# Design review: a minibinder against a GntR-type helix-turn-helix protein

The target is an HTH gntR-type domain-containing protein from Acidobacteriota, a member of a family known for binding DNA through a winged helix-turn-helix fold.

Target sequence: MTQPPRIQIDLGSATPVNRQIVDQLRTRLVEGTLAPGAVLPSVRRLAVDLGVHFNTVADAYRTLANEGWLDVAQGRSVRVVERAVPAAGPEARDLFRQRLRQLVAEARAAGMSPAILSRELAALAERMKS

The site combines a helical surface with the loops beside it. The binder, a helical protein of 68 residues, meets it mainly through its third helix.

Starting binder sequence: MSLREQFYRMSDDEALRFFEELYRRTGDDDLVDEVVDRYALRGAPYSDEHNEALDRVLERYFADFLRQ

Computed backbone of the complex, before any changes:
Amino acid sequence: MTQPPRIQIDLGSATPVNRQIVDQLRTRLVEGTLAPGAVLPSVRRLAVDLGVHFNTVADAYRTLANEGWLDVAQGRSVRVVERAVPAAGPEARDLFRQRLRQLVAEARAAGMSPAILSRELAALAERMKS
Amino acid sequence: MSLREQFYRMSDDEALRFFEELYRRTGDDDLVDEVVDRYALRGAPYSDEHNEALDRVLERYFADFLRQ
């Protein structure tokens, strides 16, 4: 049975809601649970399901479209584009490294212990080996 | 100014009122979803065929809404 993406909004988070939507959808796109050609819920439907304004969802969909993940103009539905994933160039790897360091620094500043942070990073890395 | 231009120029509050009226008149969730998406994602490079389809919906339902 096809289900819409399960998104959990955290109103207590410092992360804006549209960014929470973007981040959770991008994770599913990367992991392949939102496959190329998949149909996403309409902006209206997702906004109703999440209890948010439709512009919040539209902003998230536009962000993912600008990143090359979604096609928002192909008829009635927003869809995942077909995409060959090229090998990352040096610039992409440097940007990833920079963003990861920033995320780690923010987690440490928020009080996440080195042991917990290391365990979370190791668990994520282990999932990537499959 | 065309109906589609007027549609895109609505404030969000006006747009929500139109969407409610559209649902009230049609009971058609798929139609309302499409119309909401076209408004919310305005600026996307829709084809002429898609724009003509939207124009037909606006002629049927939006013109009356504007006269209220």
């Amino acid at each position: 049975m096809t289900q819409p993406p399960r998104i959990q909004i955290d109103l207590g988070s410092a992360t804006p809601v549209n960014r929470q939507i973007v981040d959770q959808l991008r994770t599913r796109l990367v992991e392949g649970t939102l496959a190329p050609g998949a149909v996403l819920p309409s902006v209206r439907r997702l906004a109703v399901d999440l209890g948010v304004h439709f512009n919040t969802v539209a902003d998230a969909y536009r962000t993912l479209a600008n990143e090359g993940w979604l096609d928002v103009a192909q008829g009635r539905s927003v869809r995942v584009v077909e995409r060959a994933v090229p090998a990352a160039g040096p610039e992409a790897r440097d940007l990833f490294r920079q963003r990861l360091r920033q995320l780690v620094a923010e987690a440490r500043a928020a009080g996440m212990s080195p042991a917990i942070l290391s365990r979370e990073l190791a668990a994520l890395a282990e999932r990537m080996k499959s | 100014m065309s109906l589609r231009e007027q549609f895109y120029r609505m404030s969000d509050d006006e747009a929500l009122r139109f969407f409610e009226e559209l649902y009230r008149r049609t009971g058609d969730d798929d139609l309302v979803d499409e119309v909401v998406d076209r408004y919310a994602l305005r600026g996307a490079p829709y084809s002429d065929e898609h724009n003509e389809a939207l124009d037909r919906v606006l002629e049927r339902y939006f013109a009356d809404f504007l006269r209220q």

In the starting design, acidic residues on binder helix 3 face target Ser42, Arg44 and Arg76, while side chains from helices 2 and 3 gather around target Phe54. The binder's next loop and helix 4 lie along the target loop from Val72 to Gly75. All structures and effects on binding described here are a prediction model's plausible estimates, not measurements.

## 1. Y46H

Binder Tyr46, in the loop after helix 3, hydrogen-bonds to the backbone of target Val72 and rests against Ala73. With Y46H, the binder is predicted to hold the target more loosely.

His46 touches target Gly75 instead, and binder Ala44 picks up a contact with target Val72. The shorter side chain probably cannot reach the backbone as the tyrosine does. Tyr46 stays.

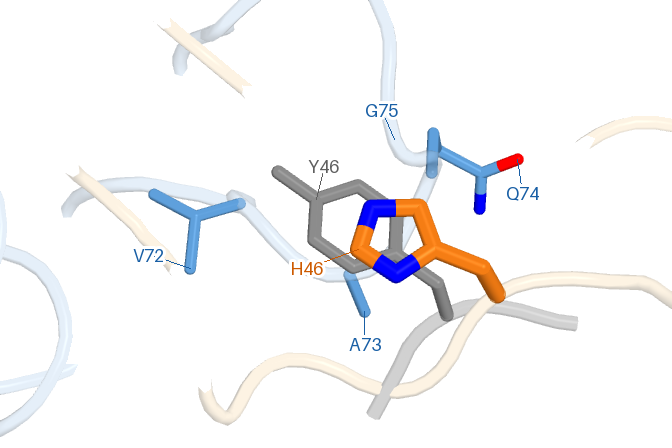
Y46H beside target Val72, Ala73 and Gly75, with the old side chain in gray, the new one in orange and target residues in blue. Each close-up shows one of several predicted models, with close polar atoms joined by dashes; some don't hold up in repeat predictions, and the text doesn't count them.

## 2. R4F, A40L, P45G and H50D

Binder Arg4, in helix 1, has no consistent target contact. Ala40 touches target Phe54 and hydrogen-bonds through its backbone to target Arg62, while binder Pro45 and His50 meet target Ala73 and Gly75, respectively. When all four change, the predicted result is severely impaired binding.

The model finds no reliable placement for this variant. Crowding at position 40 or a floppier loop could be responsible, but the effects cannot be separated. The set is dropped.

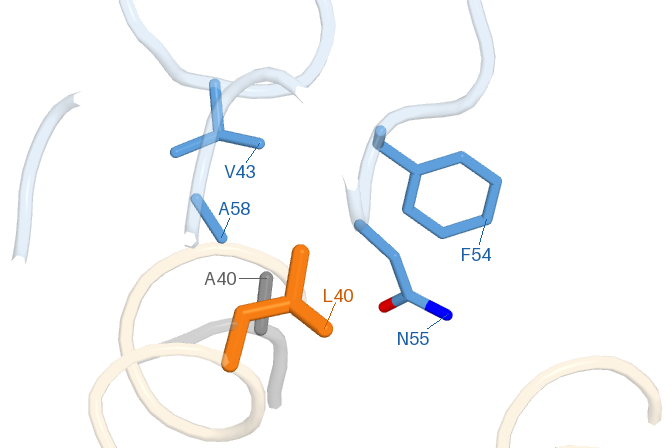
A40L with target Val43, Phe54, Asn55 and Ala58.

## 3. V32M, D33E, D37N and L41T

All four mutations lie on binder helix 3. Val32 leans on target Arg44, and Asp33 forms a salt bridge with that arginine and a hydrogen bond with target Ser42. Asp37 hydrogen-bonds to the backbone of target Val43 and Arg44, and Leu41 contacts target Val43 and Ala58. Relative to the best design so far, the combination is likely very detrimental to binding.

No dependable complex emerges. Each substitution looks modest, but together they alter reach, charge and hydrophobicity along the main contact helix, which may be more than it can absorb. None is kept.

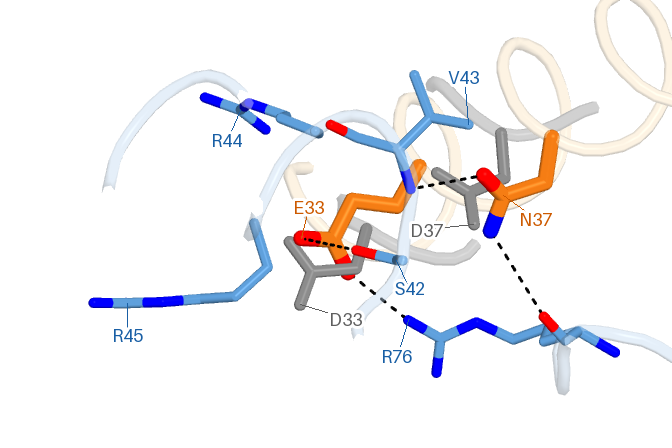
D37N and D33E near target Ser42, Val43, Arg44 and Arg76.

## 4. D33E

This variant changes only binder Asp33, the partner of target Ser42 and Arg44. Predicted affinity for D33E falls steeply.

The binder's position on the target becomes uncertain. Glutamate keeps the charge but adds a methylene group, which suggests that the carboxylate must sit at the aspartate's distance to serve both partners. This mutation alone could account for the loss in variant 3. Asp33 stays.

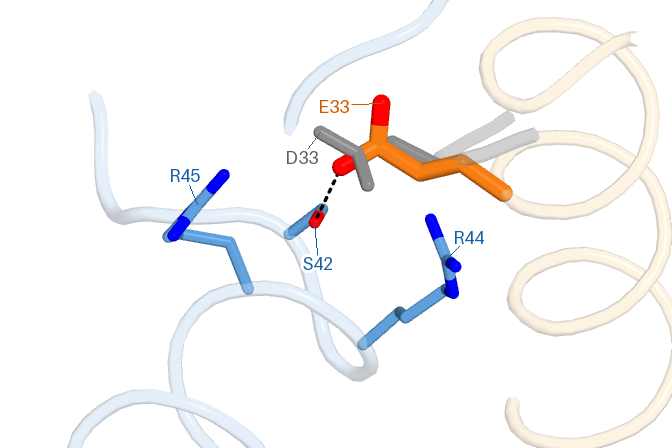
D33E with target Ser42, Arg44 and Arg45.

## 5. H50D

Binder His50, in helix 4, lies against target Gly75. Essentially no effect on affinity is expected from H50D.

Asp50 only grazes target Ala73 and Gly75, so the histidine contact appears to contribute little. The loss in variant 2 therefore probably involves its other mutations. The starting design remains the best so far.

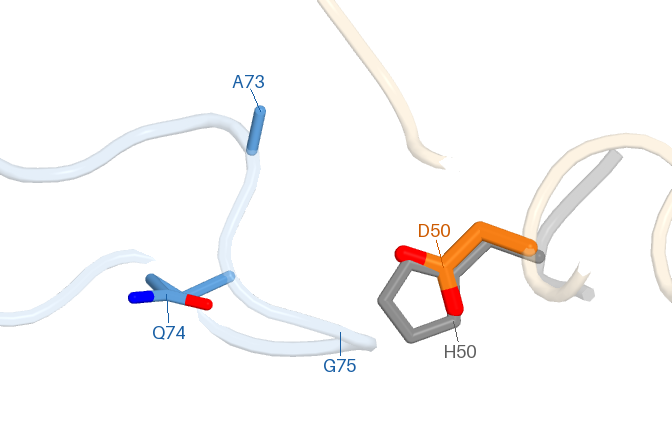
H50D beside target Ala73, Gln74 and Gly75.

## 6. L41K

Binder Leu41 sits on helix 3 against target Val43 and Ala58. Against the best design so far, L41K likely loses on binding by a wide margin.

The model cannot place the variant with confidence. A plausible reason is that lysine brings a charge into a largely nonpolar patch, where shedding water is costly, and near the like charge of target Arg62. The mutation is discarded.

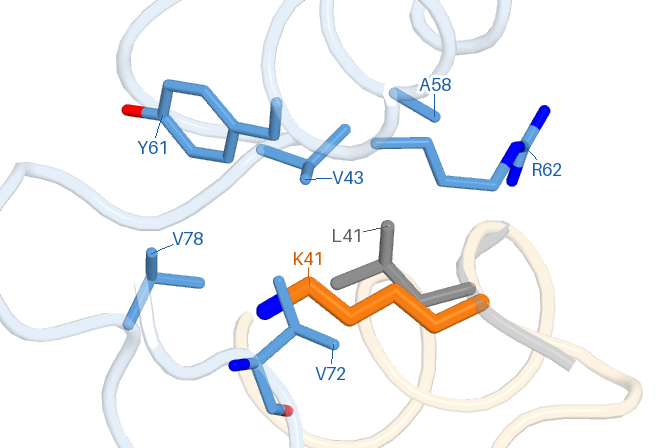
L41K, overlaid on the earlier design's pose, among target Val43, Ala58, Tyr61 and Arg62.

## 7. P45F

Binder Pro45, in the loop, contacts target Ala73. With P45F, modelled binding is much weaker.

Phe45 merely brushes target Ala73 and Gln74. Binder Tyr46 also loses its packing against target Ala73, and binder Asp37 loses its hydrogen bond to the backbone of target Arg44. Replacing a rigid proline with a bulky aromatic residue may reshape the loop and disturb contacts beyond it. Pro45 stays.

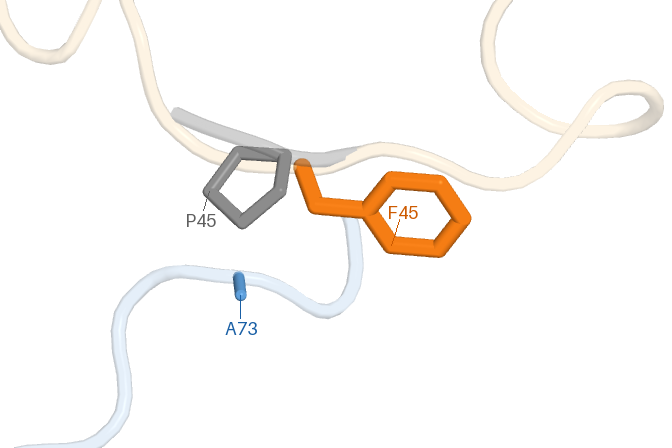
P45F next to target Ala73.

## 8. D37F

Binder Asp37 nestles against target Ser42 and Val43 and accepts hydrogen bonds from the backbone of Val43 and Arg44. Changing it to phenylalanine is predicted to impair binding greatly.

No trustworthy arrangement is found. Phenylalanine adds bulk and has no polar group to replace those hydrogen bonds, and either feature could explain the result. It is not carried forward.

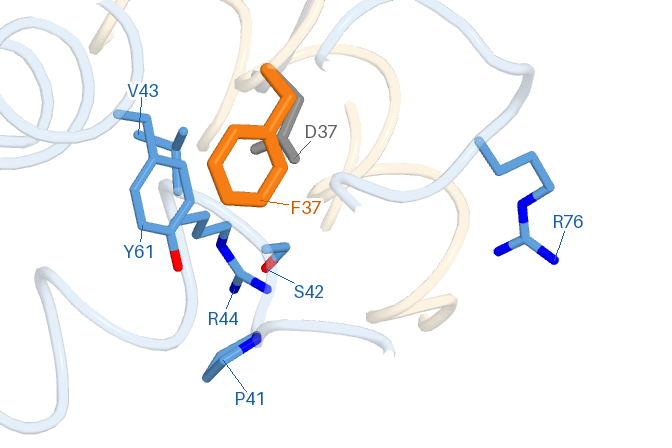
D37F, overlaid on the earlier design's pose, near target Ser42, Val43, Arg44 and Tyr61.

## 9. D29A, D33S, E34Y and D37F

These mutations remove four acids from binder helix 3. Asp29 and Asp33 form salt bridges with target Arg44, Glu34 pairs with target Arg76, and Asp37 engages the target backbone. The set is likely to be highly detrimental to binding compared with the best design so far.

The bound position is unresolved. Losing charge complementarity probably hurts, but D37F causes a large predicted loss by itself, so little can be concluded about the other three. All four acids stay for this comparison's best design.

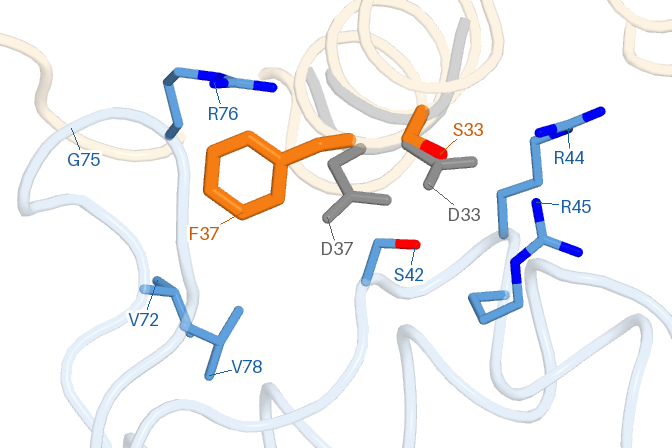
D37F and D33S, overlaid on the earlier design's pose, with target Ser42, Arg44, Val72 and Arg76.

## 10. L16I, F19Y, D33Y and Y39W

Binder Leu16 and Phe19 in helix 2 join Tyr39 in helix 3 around target Phe54, while Asp33 holds target Ser42 and Arg44. Computed affinity drops sharply for the variant that replaces all four.

The model settles on no clear complex. Given variant 4, the loss of Asp33 is a reasonable suspect, although reshaping the cluster around target Phe54 may also matter. The variant is set aside.

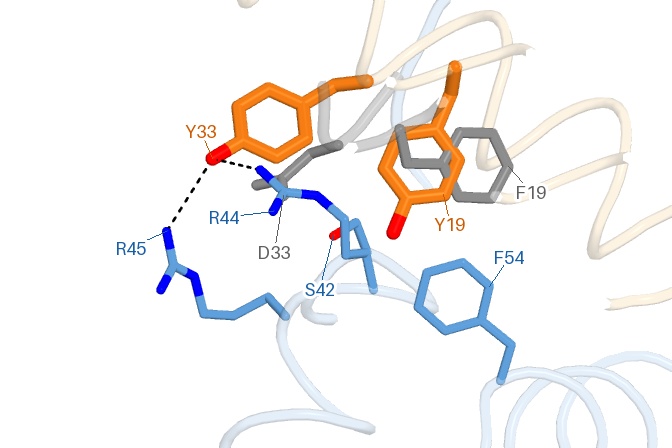
D33Y and F19Y with target Ser42, Arg44 and Phe54.

## 11. A40W

Binder Ala40, late in helix 3, touches target Phe54, and its backbone hydrogen-bonds to target Arg62. The expected effect of A40W on affinity is strongly detrimental.

The variant has no reliable docking position. The backbone hydrogen bond implies that the helix comes very close to the target here, probably leaving too little room for an indole ring. Ala40 stays.

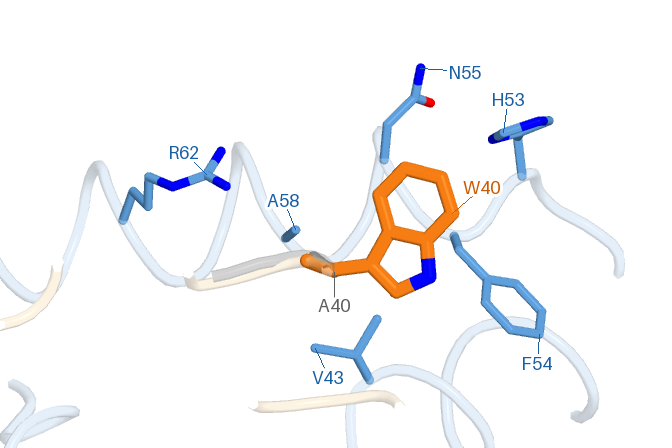
A40W among target Phe54, Asn55, Ala58 and Arg62.

## 12. L16F, F19N, A40Y and Y46K

Binder Leu16, Phe19 and Ala40 all contact target Phe54, and Tyr46 engages target Val72 and Ala73. This variant likely falls far behind the best design so far on binding.

Its contacts cannot be read with confidence. Tyrosine at position 40 may crowd the interface as tryptophan seems to, but two aromatic contact residues are removed at the same time. None of the four mutations is retained.

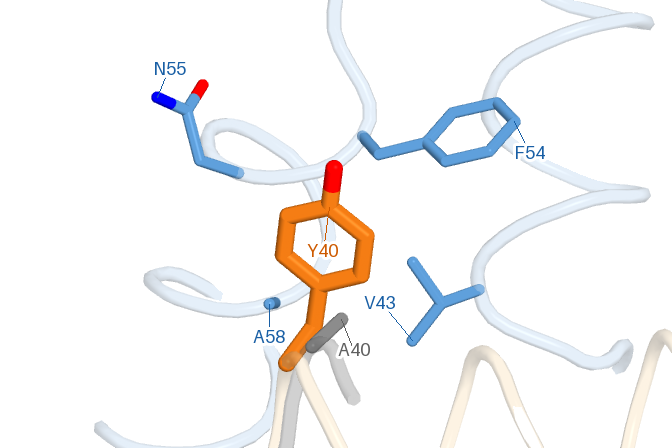
A40Y with target Val43, Phe54, Asn55 and Ala58.

## 13. L41F

Binder Leu41, which contacts target Val43 and Ala58, becomes phenylalanine. With L41F, the binder is predicted to grip the target more tightly.

Phe41 keeps the contact with target Val43 and, in place of Ala58, reaches Tyr61, Arg62, Val72 and Val78. Binder Val36 also gains a contact with target Val43. In exchange, binder Asp37 loses its hydrogen bond to the target Arg44 backbone, and binder Ala40 no longer touches target Phe54. The ring seems to fill a mostly hydrophobic pocket between the target's helices and loop, a reading that also fits the result for lysine. L41F is carried forward.

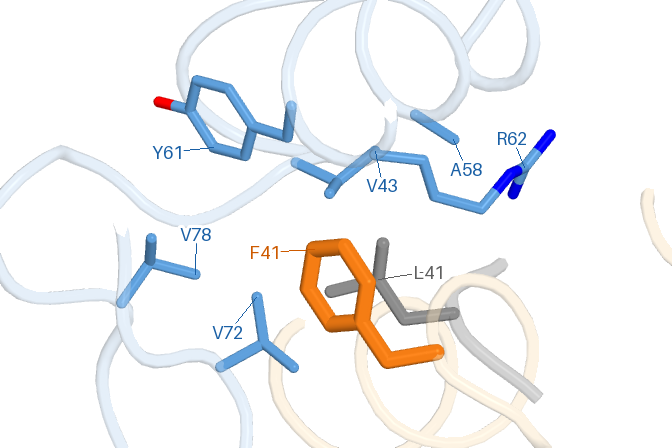
L41F among target Val43, Tyr61, Arg62, Val72 and Val78.

## 14. D37E

With Phe41 in place, binder Asp37 still touches target Ser42 and Val43 and hydrogen-bonds to the Val43 backbone. Lengthening it to glutamate leads to a predicted impairment of binding.

Glu37 makes the same contacts, so they do not explain the difference. Holding a longer, more flexible side chain in the same place may carry a cost. The L41F design remains the best so far.

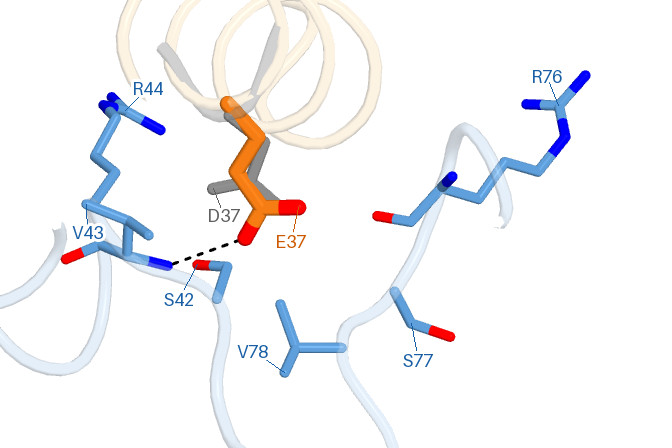
D37E near target Ser42, Val43, Arg44 and Arg76.

## 15. D37H

The same binder aspartate, lying against target Ser42 and Val43, now becomes histidine. Relative to the best design so far, D37H is likely beneficial for binding.

His37 switches partners, hydrogen-bonding to the backbone of target Val72 and lying against Val72, Arg76 and Ser77. Binder Tyr46 gives up its own hydrogen bond to that backbone. Histidine may suit this loop because it offers both a flat ring and a polar group. Phenylalanine offers only the ring, although it was tried alongside Leu41, so the comparison is imperfect. D37H joins L41F.

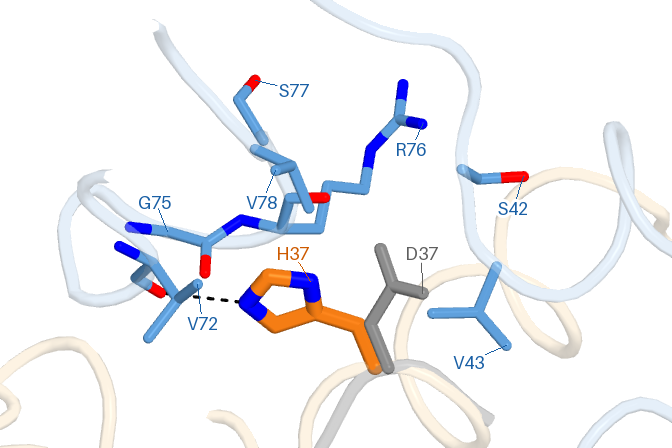
D37H with target Ser42, Val43, Val72, Arg76 and Ser77.

## 16. E34A, A44Q, Y46F and H50D

In the best design so far, binder Glu34 touches target Arg76 without its original salt bridge. Binder Ala44 and Tyr46 both contact target Ala73, and His50 meets target Gly75. Predicted affinity rises for the variant carrying all four mutations.

Ala34 still touches target Arg76, Gln44 shifts to target Val72, and Phe46 stays on target Ala73. Asp50 only skims target Gly75, and binder Pro45 loses its contact with target Ala73. The Glu34 carboxylate and Tyr46 hydroxyl had already lost their polar interactions with the target, which may make them dispensable. No single mutation can be credited, and H50D alone was about neutral in the starting design. All four are kept.

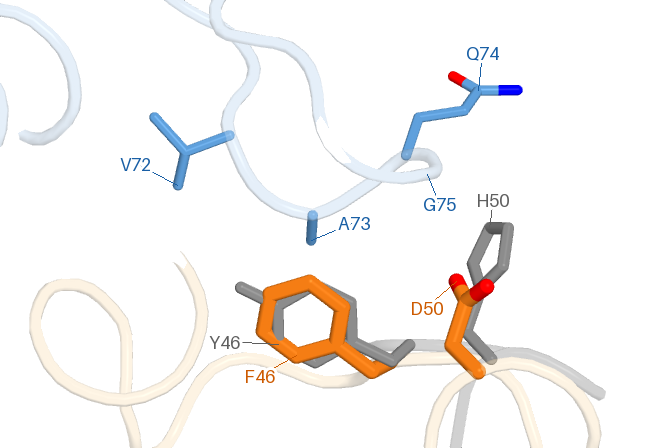
Y46F and H50D along target Val72, Ala73, Gln74 and Gly75.

## 17. F19L, Y23L, V32R and F46K

Binder Phe19 contacts target Phe54, and Phe46 contacts target Ala73. Val32 rests on target Arg44, which Tyr23, in binder helix 2, only just reaches. The expected effect of these mutations on affinity is a large loss.

The model gives no convincing placement. Arg32 would put a positive charge beside target Arg44, and two aromatic residues at the interface are replaced, so several causes are possible. The set is dropped.

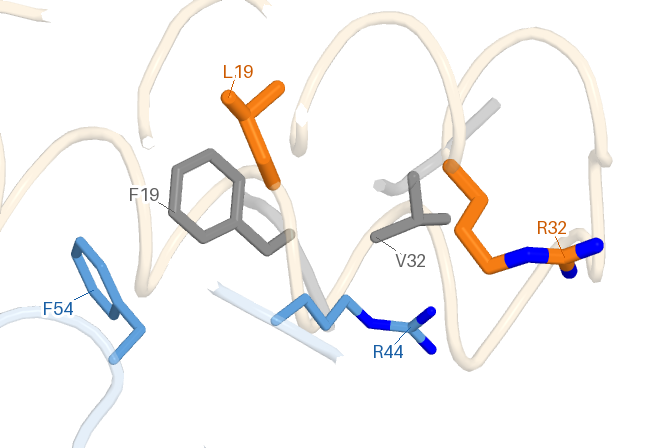
V32R and F19L, overlaid on the earlier design's pose, with target Arg44 and Phe54.

## The resulting design and what the target favors

The best design overall is variant 16, which carries E34A, D37H, L41F, A44Q, Y46F and H50D. It is predicted to bind far better than the starting design, and its interface is modelled with confidence.

Final binder sequence: MSLREQFYRMSDDEALRFFEELYRRTGDDDLVDAVVHRYAFRGQPFSDEDNEALDRVLERYFADFLRQ

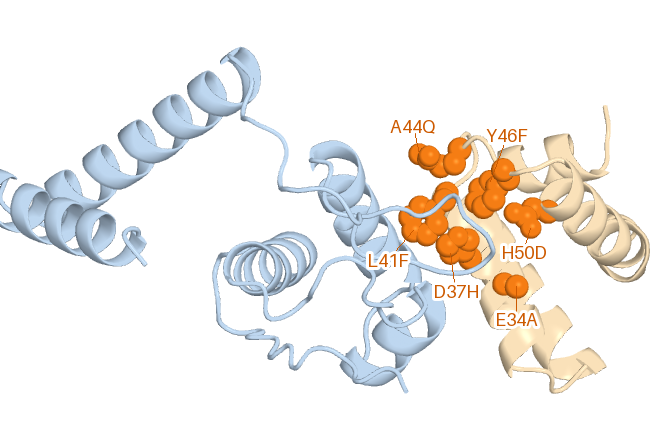
The whole final complex, with the target in pale blue, the binder in pale orange and side chains that differ from the start as orange spheres.

The predictions favor a binder whose third helix carries the interface. Position 41 does best with an aromatic, hydrophobic side chain reaching target Val43, Tyr61, Val72 and Val78. With that phenylalanine present, position 37 favors histidine, hydrogen-bonded to the target Val72 backbone, over either acid. Position 33 favors a short aspartate facing target Ser42 and Arg44, with binder Asp29, Val32 and Val36 also surrounding that arginine.

On one flank, binder Leu16, Phe19 and Tyr39 give target Phe54 a hydrophobic seat, although none was varied alone. On the other, the predictions favor Pro45 and a phenylalanine or tyrosine at position 46 beside target Ala73. Position 50 appears tolerant, and positions 34 and 44 accept change at least in combination.

The predictions argue against lengthening the acid at binder position 33 or 37, placing lysine at 41, or putting a large aromatic residue at 40 or 45. Phenylalanine at 37 is also disfavored, at least alongside Leu41.